The target was a CENP-V/GFA domain-containing protein from Bradyrhizobium, possibly represented here by a single domain. Its site consisted mainly of β-strands, with a short helical stretch and a loop, and mixed nonpolar patches with charged side chains.

Target sequence: MTRLATCACGQLRVTCQGEPATVALCHCLECQKRTGSTYGVAAFFSRADVEPQGEAREYSRIGGSGSPVVFHFCPNCGSSVYWEPARMPDLVAVAVGAFADPDFPAPFVAVHKQRRHGWVADI

The starting binder was a nanobody (VHH) of 117 residues: QWQLVESGGGLVQAGGSLRLSCTASGFSISNSPMGWYRQTAGNEREWVAFISIDGIIEYADSVKGRFTISRDNAKNTVYLQMNSLKPEDTAVYYCAARARSTIRISWGQGTPVTVSS

The two are predicted to dock like this:
Amino acid sequence: MTRLATCACGQLRVTCQGEPATVALCHCLECQKRTGSTYGVAAFFSRADVEPQGEAREYSRIGGSGSPVVFHFCPNCGSSVYWEPARMPDLVAVAVGAFADPDFPAPFVAVHKQRRHGWVADI
Amino acid sequence: QWQLVESGGGLVQAGGSLRLSCTASGFSISNSPMGWYRQTAGNEREWVAFISIDGIIEYADSVKGRFTISRDNAKNTVYLQMNSLKPEDTAVYYCAARARSTIRISWGQGTPVTVSS
């Protein structure tokens, strides 16, 4: 099974083979800043199963877990599509929203719940 | 062919120092994120140090203040200076990087470090 994630303008594309190893929802403040929303949702794939195409710029920062993360965003439209957590070098995270698929598998786990907005349901 | 070759490992007394080198061939490290990892038998690799393409540097808490990562683009080499070594630092050390054009990570074969008490 092949899944396609894209940025808003379509030029940055990420092909993902098979099912995600896990899907996680993160309430940390950095994920809130990155998305401009109340949390981020990421699907984690084996690095061997991920193939990006198009132009991306990289941005590195310390993630909510305390280790570096290398983010890839579209320089034309700004969408942050996929990232590489240094703590888990065999995995690549892909923004669930970039699949534009409301039937995409639900998060298995939610993390950093202490930062959750009070009106957002716990899962 | 993309390759990473680590060197500089060995046996050292606690409190001593070693400098590890990781030289890339087949791609340029100047626009690559690079990291050092270590592994003990029976455990997953543990992140140790990281340097971004923009020069952002971070360390795992267990080595902060004792280890220093640096990059020499002219030599296509990343270094890990390890000071005040402890027996707990005993591991096989790996560098990891990727070319800008691919998501695929290259790993070196590893360089063993043993710190005796």

Residues are numbered sequentially along each chain, not by an antibody scheme. Every structure and binding verdict here is a prediction from a modelled interface, not a measurement. Each candidate carried one substitution in the best binder so far, the incumbent, and was compared with it.

## Candidate 1: Ser52Gln

Ser52Gln lengthened a CDR2 residue that only grazed target Ser60. In short, predicted binding was far worse. No reliable binding pose emerged, possibly because glutamine needed more room than this position offered.

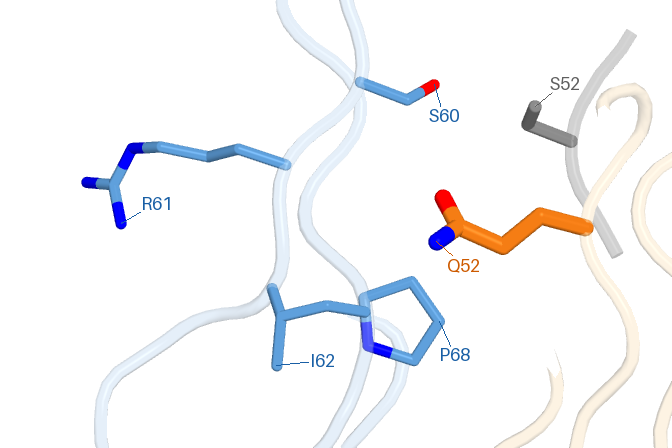
Ser52Gln, with the old side chain in gray, the new one in orange, and target Ser60, Arg61, Ile62 and Pro68 in blue. These views use one predicted model apiece and draw its polar contacts as dashes; the discussion ignores those that don't recur across predictions.

## Candidate 2: Arg104Thr

Arg104Thr removed a CDR3 arginine that hydrogen-bonded to the backbone of target Arg47, Ala48 and Val50, rested against Ala48 and formed a salt bridge with Glu51. It severely hurt predicted binding. The nanobody could not be placed with confidence, and short, neutral threonine probably could not span those partners.

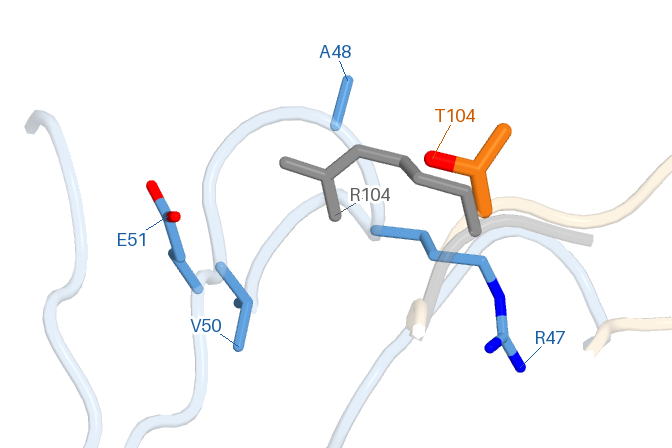
Arg104Thr beside target Arg47, Ala48, Val50 and Glu51.

## Candidate 3: Arg98Lys

Arg98Lys altered a CDR3 residue that formed salt bridges with target Glu58 and Glu84 and a hydrogen bond with His72, while lying near the like-charged Arg47. The computed verdict was strongly unfavorable, with no dependable pose. Since lysine kept the charge, the likely loss was arginine's broad guanidinium group, which can engage two carboxylates at once.

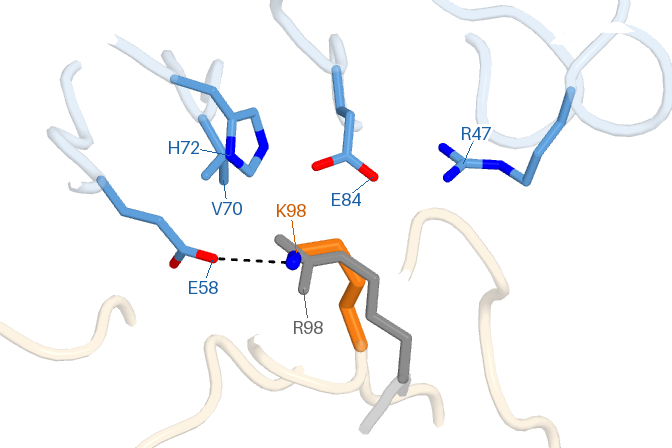
Arg98Lys among target Arg47, Glu58, His72 and Glu84.

## Candidate 4: Ile29Val

Ile29Val shortened a CDR1 residue that had no persistent contact with the target. In a word, the prediction was better, and this candidate became the incumbent. Valine made no lasting contact either, and binder Arg104 lost its hydrogen bond to target Ala48, so the contacts did not explain the gain.

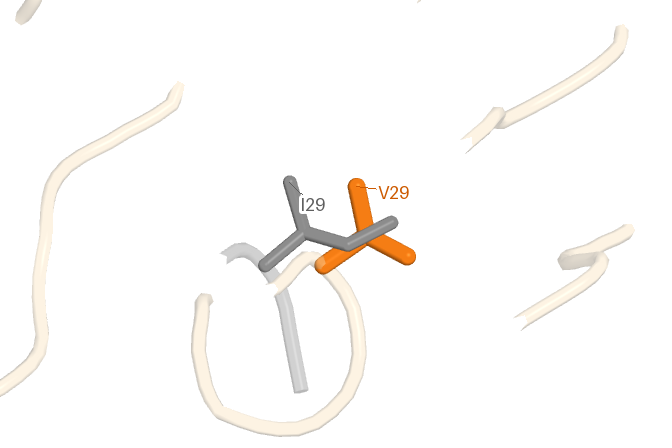
Ile29Val, with no target residue near enough to be drawn.

## Candidate 5: Ser52Gly

Ser52Gly deleted the CDR2 side chain that brushed target Ser60. It left predicted binding about the same and was not retained. Glycine still skimmed Ser60, while binder Asp54 gained a hydrogen bond to that residue's backbone, perhaps offsetting the missing hydroxyl.

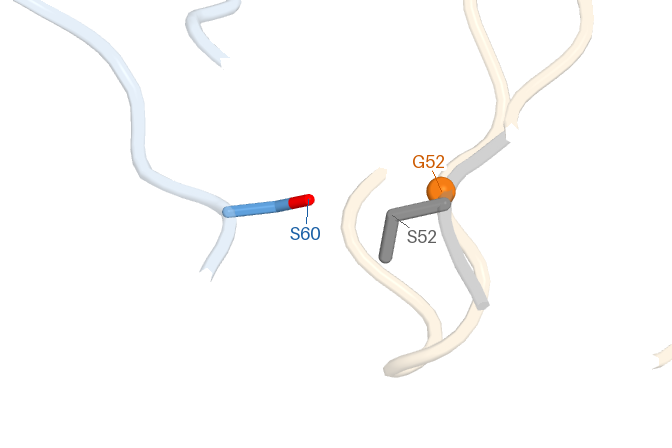
Ser52Gly next to target Ser60.

## Candidate 6: Ser52Ala

Ser52Ala removed only the hydroxyl from the same serine, lightly in contact with target Ser60. Its modelled effect was judged unfavorable. The faint contact persisted, but binder Pro33 lost target Val70, and binder Trp47 exchanged target Arg87 for Ser67. Alanine may have suffered from having neither serine's polarity nor glycine's backbone freedom.

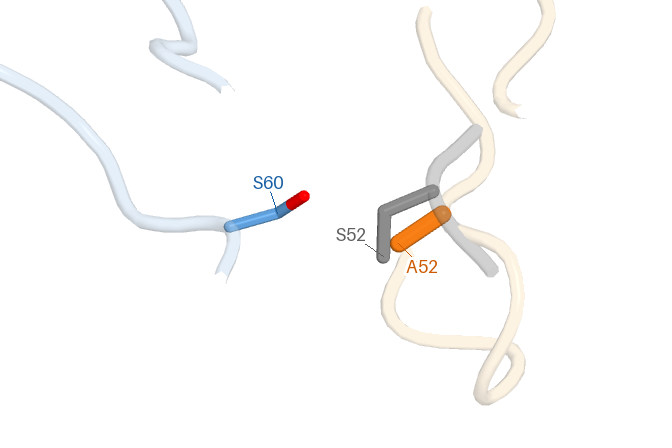
Ser52Ala next to target Ser60.

## Candidate 7: Ile103Leu

Ile103Leu reshaped a CDR3 residue nestled among target Pro52, Tyr82, Glu84 and Val92, its backbone hydrogen-bonded to Arg47. Put briefly, the prediction was far worse. No convincing complex formed, which suggested that this largely nonpolar pocket depended on isoleucine's β-branched shape as well as its hydrophobicity.

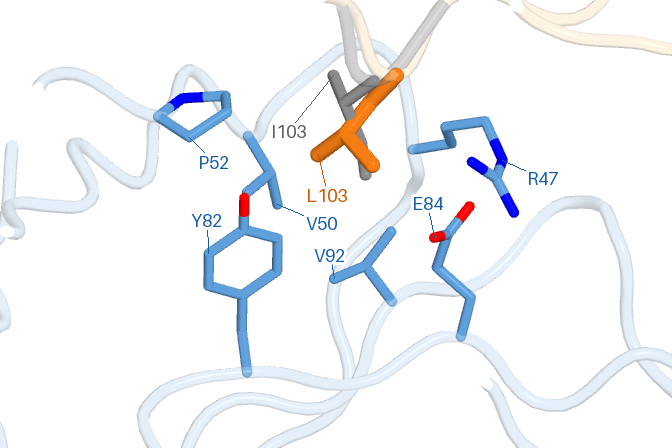
Ile103Leu among target Arg47, Pro52, Tyr82, Glu84 and Val92.

## Candidate 8: Pro33Gln

Pro33Gln replaced a CDR1 proline that lay against target Val70. It greatly helped predicted binding and joined Ile29Val in the incumbent.

Glutamine made only glancing contacts with target Glu58, Val70 and Glu84. Elsewhere, binder Tyr37 took over from Phe50 against target Ala86, binder Trp47 traded target Arg87 for Ser67, and binder Arg98 lost its hydrogen bond to target His72. These mixed changes did not readily account for so large a gain, which may have come from releasing proline's constraint on the backbone.

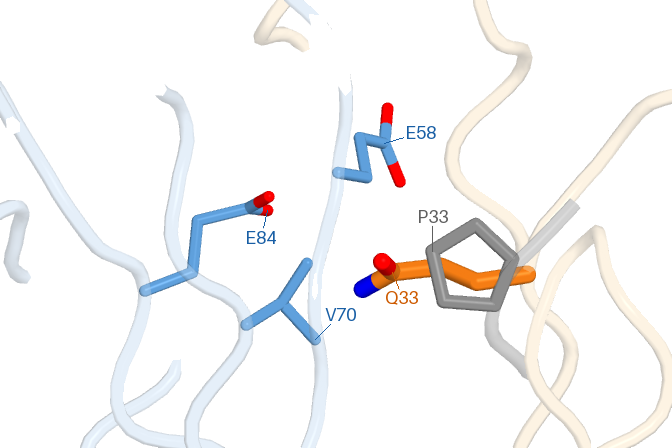
Pro33Gln facing target Glu58, Val70 and Glu84.

## Candidate 9: Arg104Tyr

Arg104Tyr exchanged the arginine that still bonded to the backbone of target Arg47 and Val50 and paired with Glu51. On evaluation, the prediction was unfavorable. Tyrosine merely brushed Arg47 and Glu51, presumably because its ring offered reach without the charge or multiple hydrogen-bond donors.

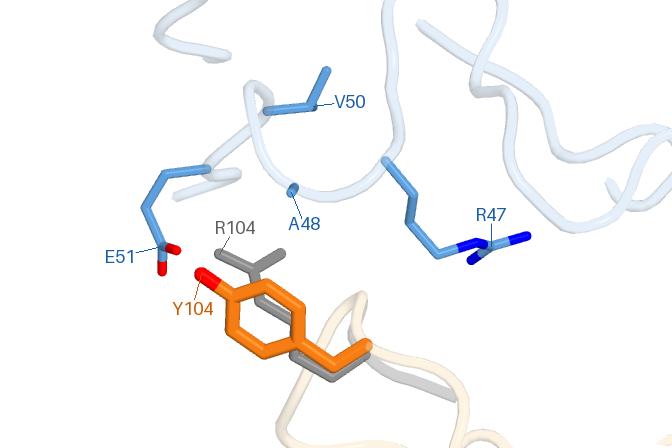
Arg104Tyr beside target Arg47, Ala48, Val50 and Glu51.

## Candidate 10: Glu58Leu

Glu58Leu neutralized the binder's own Glu58, a CDR2 residue resting on target Ile62. In sum, expected binding was much worse. Leucine nevertheless contacted target Arg61, Ile62 and Pro68, and binder Trp47 also reached Ile62, although binder Tyr37 lost its packing with target Ala86. The added contacts may not have repaid the loss of a negative charge near target Arg61.

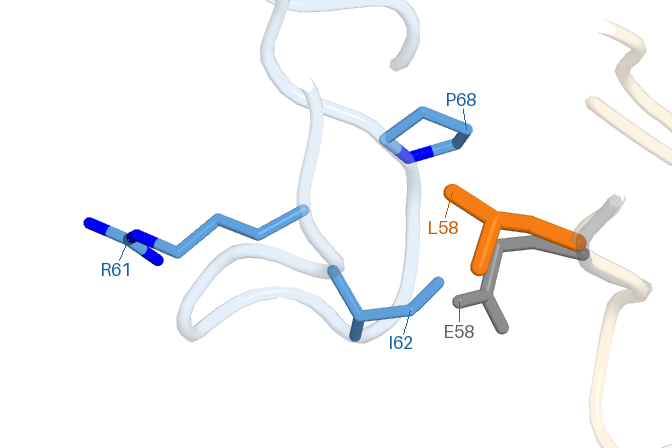
Binder Glu58Leu against target Arg61, Ile62 and Pro68.

## Candidate 11: Arg98Lys

Arg98Lys recurred in the newer incumbent, where the arginine bridged target Glu58 and Glu84 without bonding to His72. It again badly damaged predicted binding, leaving no trustworthy pose. The repetition pointed to the two glutamates, more than the histidine, as the reason arginine was preferred.

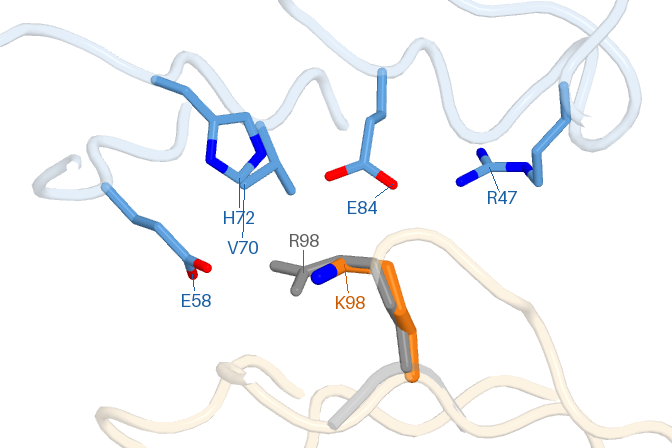
Arg98Lys with target Arg47, Glu58, Val70, His72 and Glu84.

## Candidate 12: Phe50Tyr

Phe50Tyr added a hydroxyl to a CDR2 ring seated on target Ser60, Pro68 and Val70. The computed assessment was strongly unfavorable, and the binding orientation became uncertain. The hydroxyl may have crowded this mostly nonpolar patch or been buried without a partner.

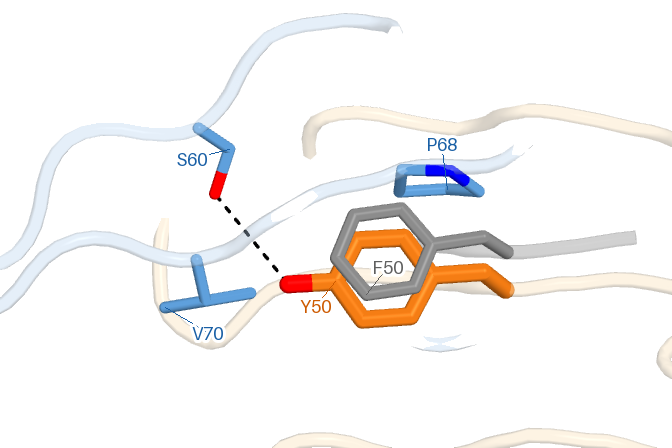
Phe50Tyr over target Ser60, Pro68 and Val70.

## Candidate 13: Gln33Val

Gln33Val replaced the CDR1 glutamine that lightly touched target Glu58, Val70 and Glu84. In a word, the predicted effect was neutral, and glutamine stayed. Valine grazed only target Glu58, suggesting that the earlier gain owed more to removing proline than to glutamine's amide.

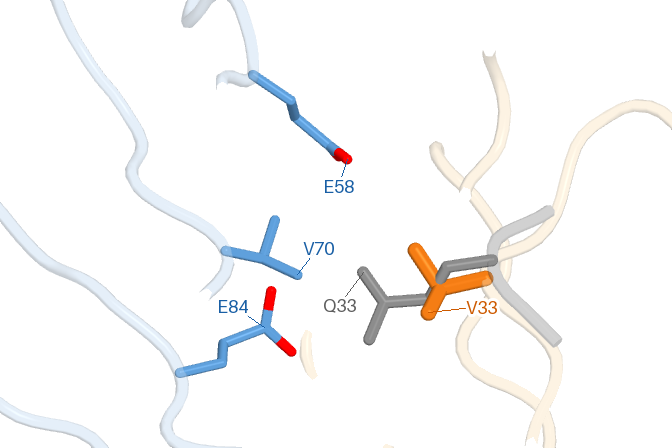
Gln33Val facing target Glu58, Val70 and Glu84.

## Candidate 14: Ile56Leu

Ile56Leu moved the branch point of a CDR2 side chain that scarcely reached target Ser60. It helped predicted binding and was carried forward.

Leucine lay against target Ser60, Arg61 and Pro68. In addition, binder Ser52 gained a hydrogen bond to target Ser60, while binder Phe50 and Ile53 met target Ala86 and Glu58, respectively. Branching farther from the backbone probably let the whole loop settle more closely on the strands.

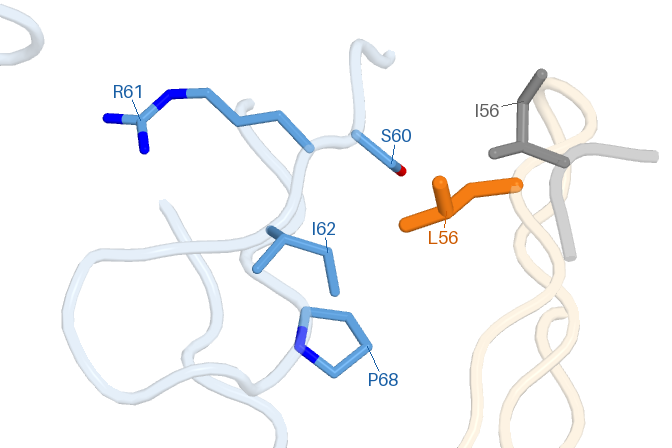
Ile56Leu alongside target Ser60, Arg61, Ile62 and Pro68.

## Candidate 15: Arg104Pro

Arg104Pro replaced the arginine that engaged target Arg47, Ala48, Val50 and Glu51. Its predicted effect was judged highly unfavorable. Proline held no stable contact, and neighboring Ile103 lost target Glu84 and Val92 while gaining packing with Arg47. Besides removing the polar bonds, proline may therefore have distorted CDR3.

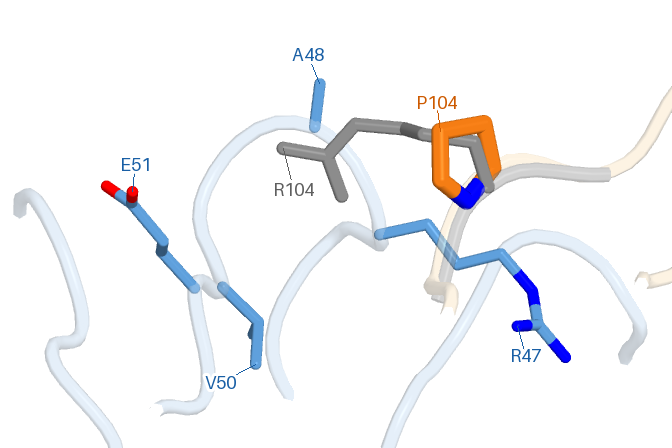
Arg104Pro beside target Arg47, Ala48, Val50 and Glu51.

## Candidate 16: Arg98Tyr

Arg98Tyr put an aromatic ring in place of the arginine paired with target Glu58 and Glu84. Stated simply, modelled binding was far worse. No credible pose was obtained, plausibly because neutral tyrosine, like lysine, could not reproduce the guanidinium's hold on both carboxylates.

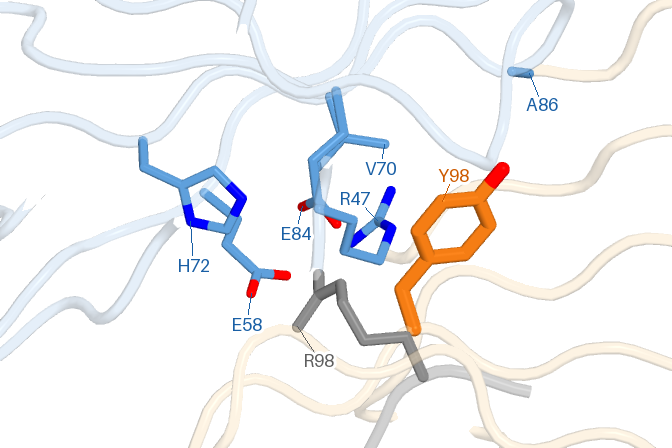
Arg98Tyr among target Arg47, Glu58, His72, Glu84 and Ala86.

## Candidate 17: Asp54Tyr

Asp54Tyr enlarged a CDR2 residue that lay along target Glu58, Tyr59 and Ser60 and hydrogen-bonded to both the backbone and side chain of Ser60. It sharply weakened predicted binding, and no well-defined complex remained. Tyrosine was probably too bulky to stand in for a compact hydrogen-bond acceptor.

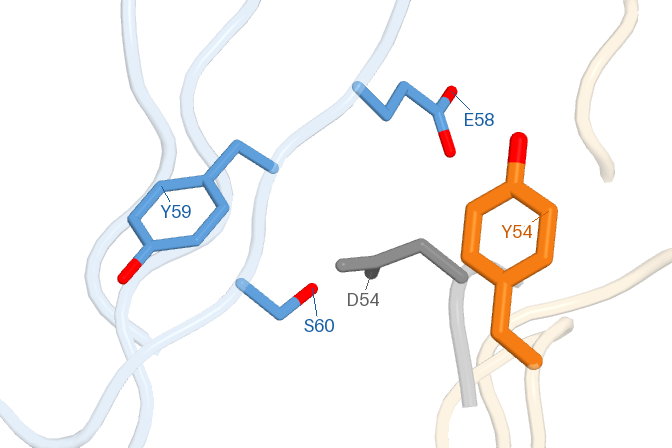
Asp54Tyr along target Glu58, Tyr59 and Ser60.

## The final design and the target's preferences

The best design carried Ile29Val/Pro33Gln/Ile56Leu. Its interface was modelled with confidence, and its predicted binding was far better than that of the start.

Final sequence: QWQLVESGGGLVQAGGSLRLSCTASGFSVSNSQMGWYRQTAGNEREWVAFISIDGLIEYADSVKGRFTISRDNAKNTVYLQMNSLKPEDTAVYYCAARARSTIRISWGQGTPVTVSS

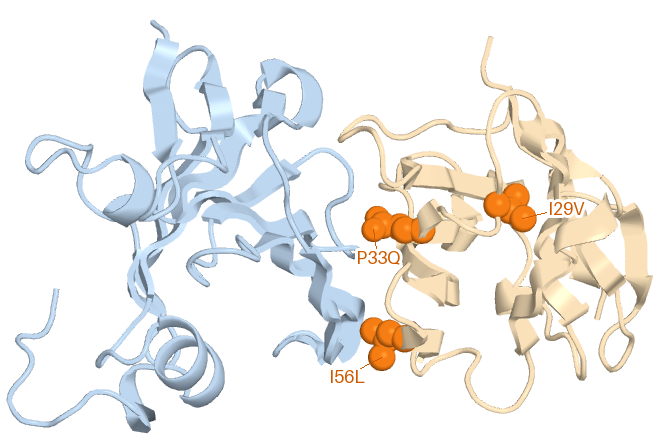
The final complex, with the target in pale blue, the binder in pale orange and the side chains that differ from the start as orange spheres.

In CDR3, the predictions favored arginine at 98 to bridge target Glu58 and Glu84, isoleucine at 103 to fit the largely nonpolar pocket, and arginine at 104 to engage the target's backbone and Glu51. In CDR2, they favored phenylalanine at 50 over target Pro68 and Val70, serine or glycine at 52, aspartate at 54 and leucine at 56 around target Ser60, and glutamate over leucine at 58. In CDR1, they preferred valine at 29 and either glutamine or valine at 33. The binder's framework residues Tyr37, Trp47 and Trp107, along with Ile105 in CDR3, also made contacts but were not varied.

The predictions argued against proline at binder positions 33 and 104, against larger residues at 50, 52 and 54, and against giving up the interface charges tested. They also discouraged treating similar side chains as interchangeable: lysine could not replace arginine at 98, and the exchange of isoleucine for leucine that was favored at 56 was strongly disfavored at 103.